# Substitutions in a nanobody directed at an Alteromonadaceae molecular chaperone

The target was a molecular chaperone from Alteromonadaceae, possibly a single domain of it.

Target sequence: MKQLVKHIVAGAMLGSALVSTSVMAEQKIAVVDVQGIFQAMPQAAEIQNAIQTEFKDQIEEVNQLQRDGQFFAERLQRDAATMSDAEKKDLEQKILKVREDLAAKGQPLQQNIQRRSNEERNKLLGLIKQAIDSVAAKEGYDLILNAGAVAFTKEEHDLSEQVLKQVSKAN

Starting nanobody, numbered sequentially along the chain: QVQLVESGGGLVQSGDSLRLSCTASGRISDLYSVGWYRQAPGKRRELVADIILGVITNYADSVKGRFTISRDNTKDTVYLQMNSLKPEDTAVYYCNALGFDPPEDYWGKGTQVTVSS

Folding the sequences together gives this model.
Amino acid sequence: MKQLVKHIVAGAMLGSALVSTSVMAEQKIAVVDVQGIFQAMPQAAEIQNAIQTEFKDQIEEVNQLQRDGQFFAERLQRDAATMSDAEKKDLEQKILKVREDLAAKGQPLQQNIQRRSNEERNKLLGLIKQAIDSVAAKEGYDLILNAGAVAFTKEEHDLSEQVLKQVSKAN
Amino acid sequence: QVQLVESGGGLVQSGDSLRLSCTASGRISDLYSVGWYRQAPGKRRELVADIILGVITNYADSVKGRFTISRDNTKDTVYLQMNSLKPEDTAVYYCNALGFDPPEDYWGKGTQVTVSS
């Protein structure tokens, strides 16, 4: 009986020590404003300029079609009651032609511009992700949240300026 | 055909921030432009900011660096983040959109922004 009681007490002491150590984990958490970092990067402004250059002639054509369509529609609405039948028919045919040209050119151009812009944005977001990973590794963070998911944080937990500096050094 | 509903206006103090929202009844990804105009008492309506062809942003000189336009296509909503507000920013702010077909303007009813000193 004495040997059995001694072994039971020794096992209980070891079990208690193991349970105590398993409950003491902590996590280091920070916040970044990914969209704010993106908008502060000079390369973000360069995307808009690059898109305008790549599509310059198509953009000018669609913008002119849009202005013409707006002008013709406003004139018809304003002046229809005082126009001859021939003038009204001519204006209606101009409106139809602009609508056809915008359908063929306008919406496809907008889709192509958006695709190209998303490609360029994704490149910059990749650079931000790499900078976040680098800061997390250096500073020992376990989790970094985007500011859009966070209702409140203290300023010392916000790494946005540090990440922006990191991204700016890389380029 | 597209209805625009603004929200987020109000009375604030100089230096404060305010965020305007405009929700469209149709898909904003199908529109040529979406944006914001403002009209102060006794003044002409002026462009504040817009997004053309989905991605090209323009700002009035008087708001550059202080205001940011953005949109969320999944919510059909355009936003105007207004920082460092000045009494000169006091106006009715109108949401505007311009369609491809028909190529016509759509206007919200406007939301008042008042900035006191």

All structures and effects were computed rather than measured, with each effect reflecting how the predicted interface scored.

## V55Y

V55Y, in CDR2, was disfavored by the calculation relative to the starting design, which remained the reference. The valine had rested against target I113 and S117, whereas the tyrosine variant could not be placed reliably on the target. The ring may have been too large for this helical surface, although no dependable contacts were available to confirm this.

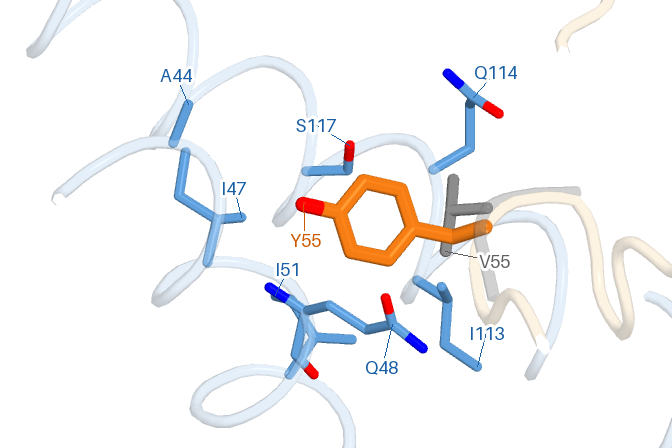
V55Y near target Q48, I51, I113 and S117, with the old side chain in gray, the new one in orange and target residues in blue. Only one of the repeated predictions is pictured each time, with dashes for its possible hydrogen bonds; a bond that most other predictions lack is treated as absent in the text.

## L31F

Predicted affinity was essentially unchanged by L31F in CDR1, and the substitution was not kept. Both residues hydrogen-bonded to target Q110 through the backbone, which probably explained the tolerance. Elsewhere, binder V55 gained contacts with target Q48 and I51, while binder L53, T57 and L98 lost some of theirs.

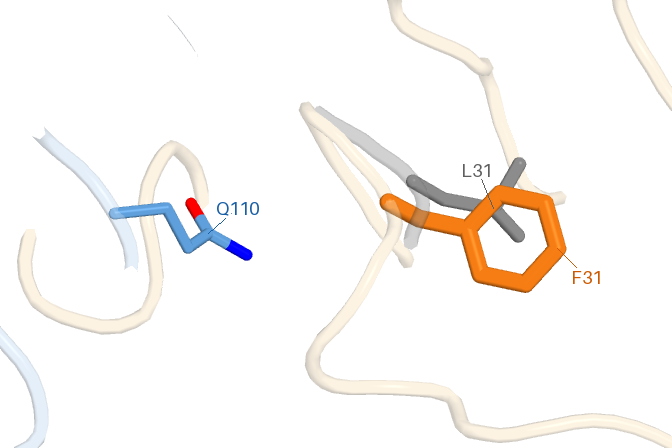
L31F beside target Q110.

## D105Y

The CDR3 substitution D105Y was far inferior by the score and was discarded. The aspartate had formed a hydrogen bond with target Q70, and the variant yielded no trustworthy binding geometry. Loss of that bond or the bulk of the ring could have been responsible.

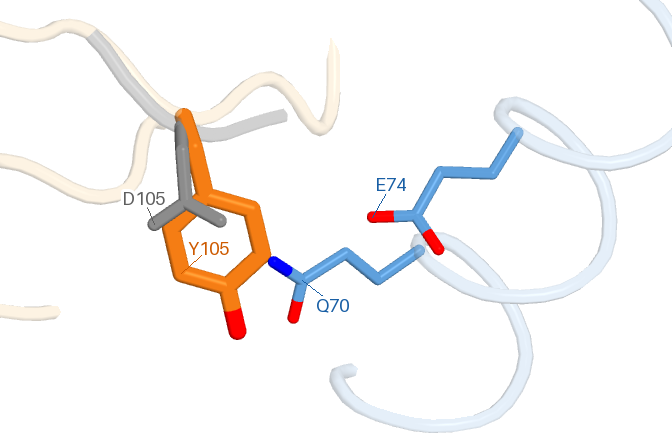
D105Y laid onto the earlier design's pose, with target Q70 and E74.

## G54K

With G54K in CDR2, predicted affinity was lower, and glycine was retained. The glycine had only grazed target Q110. Lysine lay against that residue, but the backbone hydrogen bond from binder L31 to Q110 disappeared, suggesting that the new contact came at the expense of a more useful one.

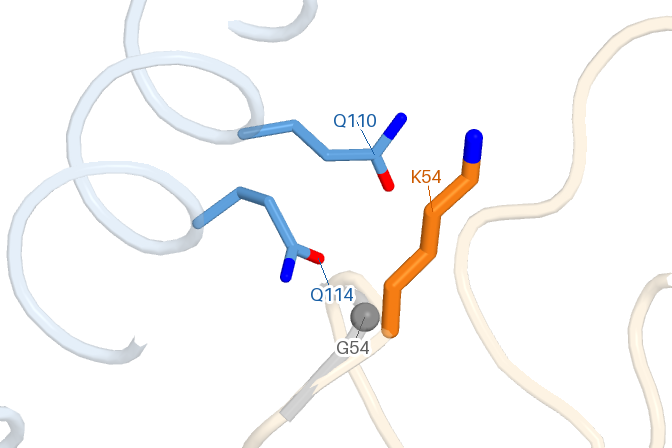
G54K with target Q110 and Q114.

## D30Y

The calculation was indifferent to D30Y in CDR1, so the reference stood. Aspartate had made marginal contact with target Q107 and Q110, while tyrosine formed a backbone hydrogen bond to Q107 and leaned on target Q111. Binder V55 also gained contacts, but binder T57 lost its hydrogen bonds to target Q48 and binder L53 left target I113. These changes may have canceled out.

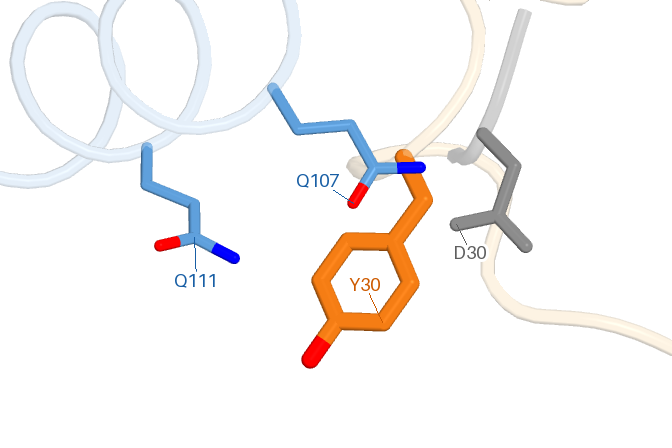
D30Y with target Q107 and Q111.

## L98R

L98R, in CDR3, was favored by the calculation and became the reference. Leucine had packed against target Q66 and Q70, whereas arginine hydrogen-bonded to Q70. A long hydrogen-bond donor is a plausible partner for glutamine amides, although the new bond might have mattered only in this sequence context.

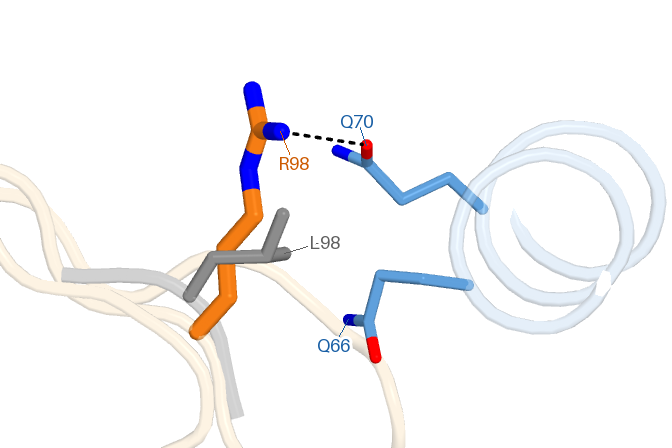
L98R with target Q66 and Q70.

## P103F

Predicted affinity was higher with P103F in CDR3, and the design carrying both R98 and F103 became the reference. Proline had contacted target G69 and L102, while phenylalanine reached target A73, Q77 and I95. Binder P102 now met target G69 and I95, and binder F100 added target L102, although binder G99 lost its backbone hydrogen bond to target Q66. The gain probably came from the ring and its neighbors covering more nonpolar surface between the target helices.

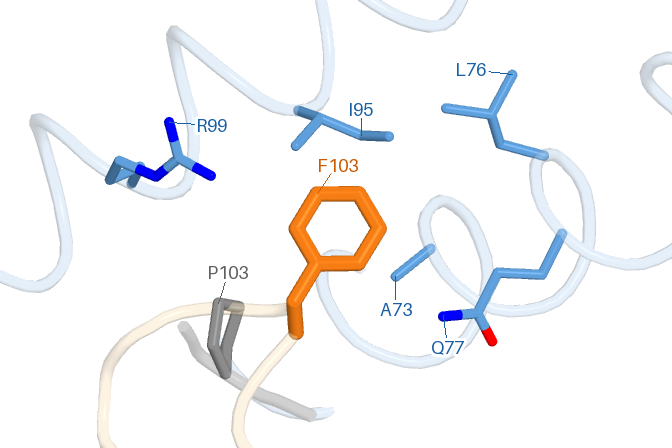
P103F, with the old binder laid onto the new pose, among target A73, L76, Q77, I95 and R99.

## S29H

S29H in CDR1 was equivalent to the reference by the score and was not adopted. Histidine preserved the backbone hydrogen bond to target Q110 and added nothing else. As at binder position 31, the interaction appeared to depend on the main chain.

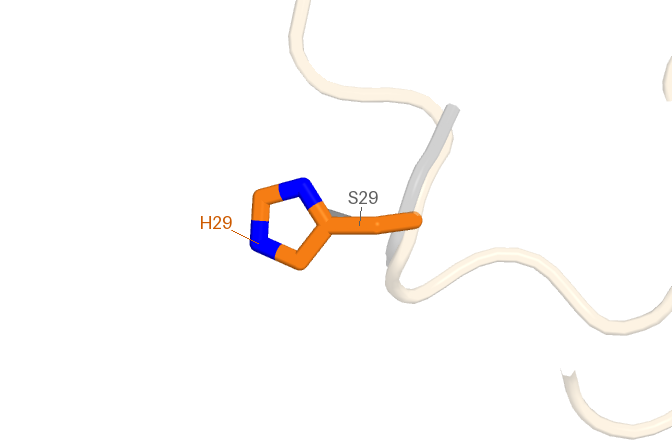
S29H, with no target residue close enough to be drawn.

## Y32P

The calculation disfavored Y32P in CDR1, and the tyrosine stayed. It had packed against target V62 and Q66 and hydrogen-bonded to target N63, whereas proline merely brushed Q66 and Q110. Binder S29 and L31 lost their backbone bonds to target Q110, and binder L53 lost contact with it, although binder D30 gained a backbone bond there. Proline therefore removed the tyrosine's interactions and may also have distorted the loop.

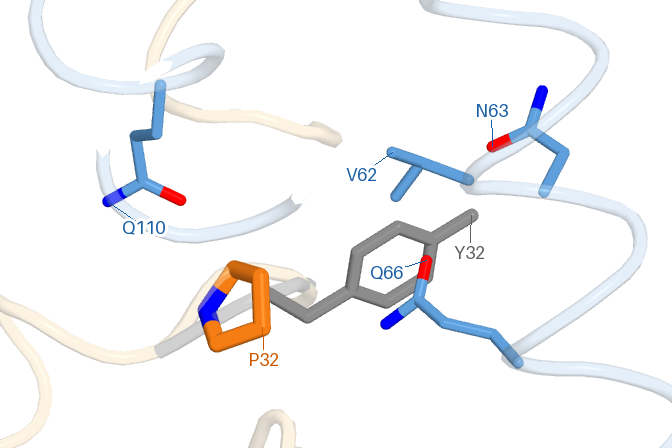
Y32P with target V62, N63, Q66 and Q110.

## D101E

D101E in CDR3 left predicted affinity about level and was not carried forward. Both acids formed a salt bridge with target R99. The longer glutamate also lay along that arginine, while binder F100 lost contact with target L102. The preserved charge pair seemed to matter more than side-chain length.

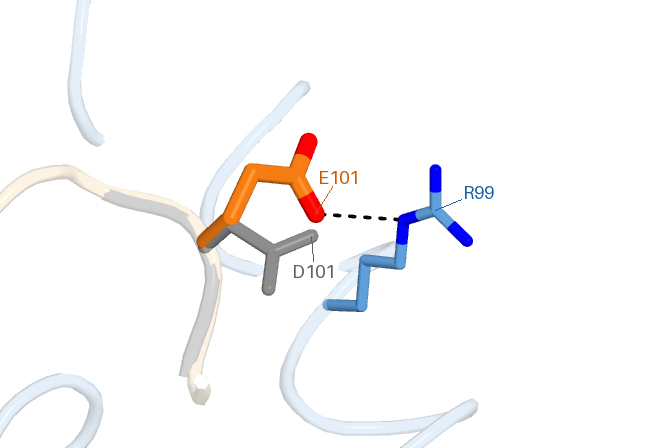
D101E beside target R99.

## R98L

Reverting binder position 98 with R98L was neither favored nor disfavored, and the reference kept its arginine. The hydrogen bond and packing with target Q70 gave way to faint contact with Q66 and Q70, and binder F100 again lost target L102. The earlier advantage of arginine was thus not evident once F103 was present, and the contacts did not explain why.

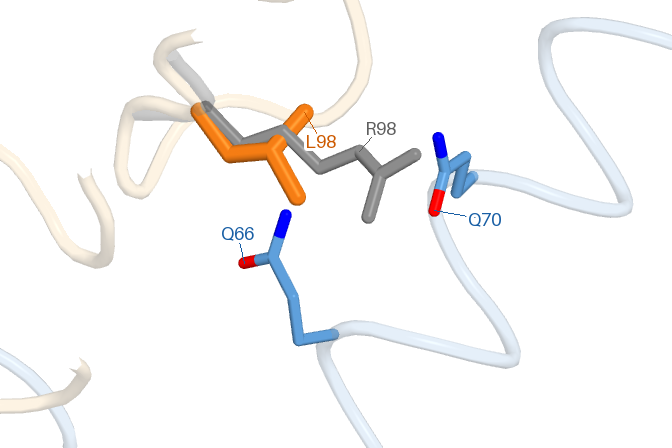
R98L with target Q66 and Q70.

## G54E

By the score, G54E in CDR2 was comparable to the reference, which was retained. Glycine had scarcely reached target Q110 and Q114, whereas glutamate packed against Q114 and hydrogen-bonded to it. Binder S29 and V55 gained contacts, while binder T57 lost its bonds to target Q48 and binder L53 lost target I113. Unlike lysine in the earlier round, glutamate spared the bond between binder L31 and target Q110, which may explain why it was tolerated.

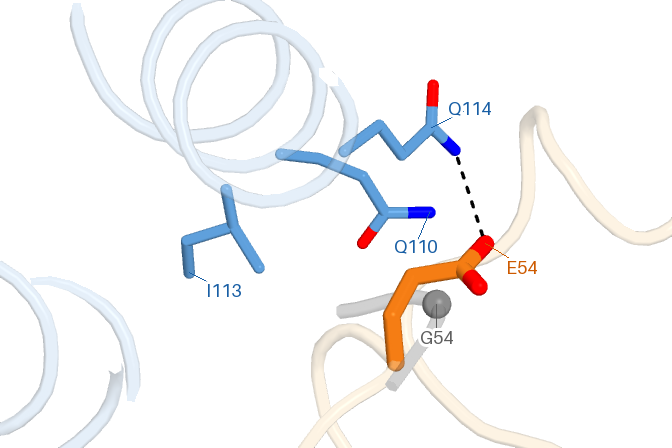
G54E with target Q110, I113 and Q114.

## F100D

Predicted affinity was lower for F100D in CDR3, so it was set aside. The ring had covered target L102, G106, Q107 and Q110, while aspartate offered only a hydrogen bond to Q107. Binder L31 lost its bond to Q110 and binder R98 left target Q70, despite new contacts from binder L53 and G99. A small charged group was apparently a poor replacement for broad packing over a partly nonpolar patch.

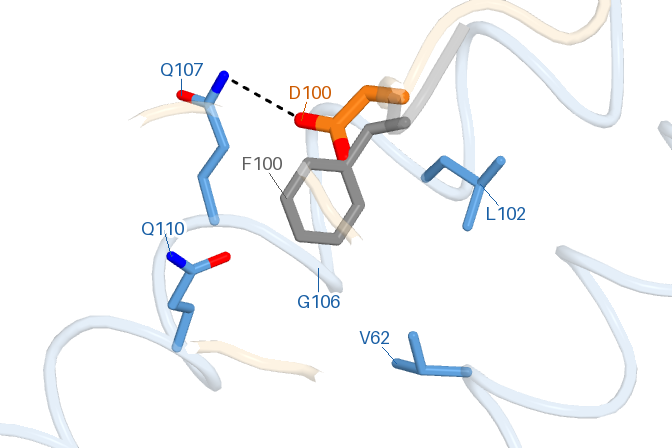
F100D with target V62, L102, G106, Q107 and Q110.

## Y32L

Y32L in CDR1 proved inferior by the score, leaving the reference in place. Leucine maintained packing with target Q66 but lost the tyrosine's contact with target V62 and its hydrogen bond to target N63. No other contacts changed, which suggested that the tyrosine side chain itself was important.

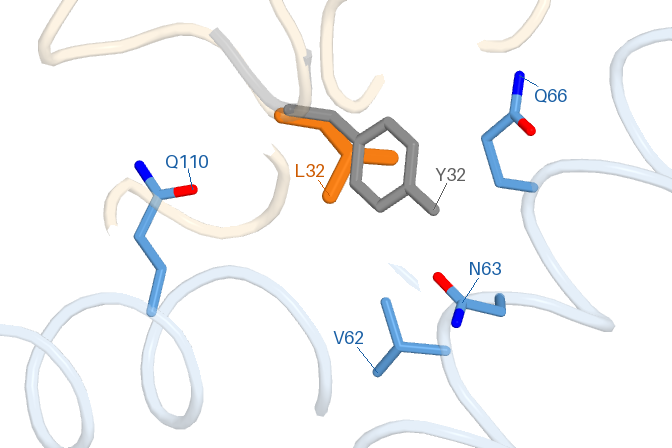
Y32L with target V62, N63, Q66 and Q110.

## Y32N

Y32N, at the same CDR1 position, was disfavored and was not kept. Asparagine hydrogen-bonded to target Q66 but gave up target V62 and N63. Binder L53, V55 and G99 gained contacts, while binder L31 and R98 lost their bonds to target Q110 and Q70, respectively. All three replacements lost V62 and N63, implying that the site favored tyrosine's combination of reach, ring and hydroxyl.

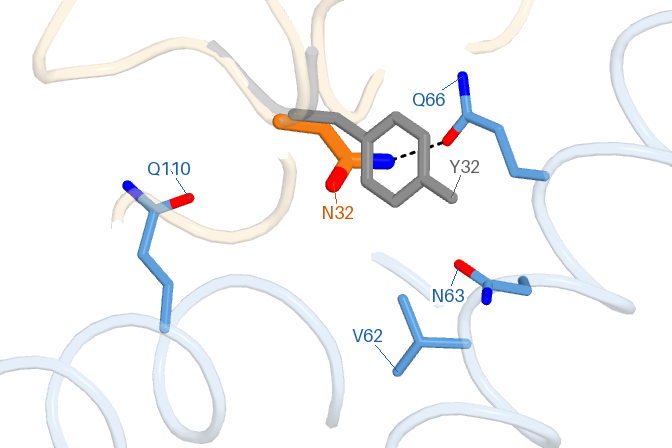
Y32N with target V62, N63, Q66 and Q110.

## The resulting design

The best design carried L98R and P103F. Its predicted affinity was much higher than that of the starting nanobody, and its interface was modelled with confidence.

Final sequence: QVQLVESGGGLVQSGDSLRLSCTASGRISDLYSVGWYRQAPGKRRELVADIILGVITNYADSVKGRFTISRDNTKDTVYLQMNSLKPEDTAVYYCNARGFDPFEDYWGKGTQVTVSS

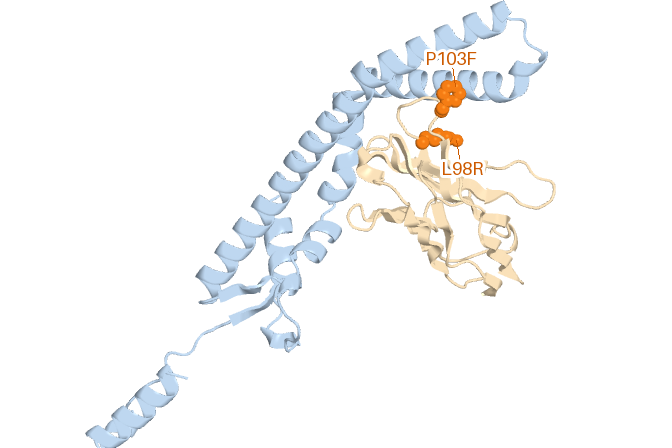
The whole final complex, with the target in pale blue, the binder in pale orange and the side chains that differ from the start as orange spheres.

## What the predictions favored

The predictions favored aromatic side chains at three binder positions: Y32 against target V62, N63 and Q66, F100 across target L102 to Q110, and F103 against target A73, Q77 and I95. Either acid served at binder position 101 opposite target R99, although no other charge was tested. Valine was preferred to tyrosine at binder position 55, and aspartate was strongly preferred to tyrosine at 105, even though D105 ended up near the like charge of target E74. Arginine at binder position 98 helped initially but appeared dispensable alongside F103.

Binder L53 and I56 supplied nonpolar packing around target I59 but were not varied. Binder positions 29 and 31 tolerated larger side chains while their backbone bonds to target Q110 persisted, and added contacts at binder positions 30 and 54 brought no net gain. The calculations argued against shrinking Y32, making F100 small and charged, placing lysine at 54, or introducing tyrosine at 55 or 105.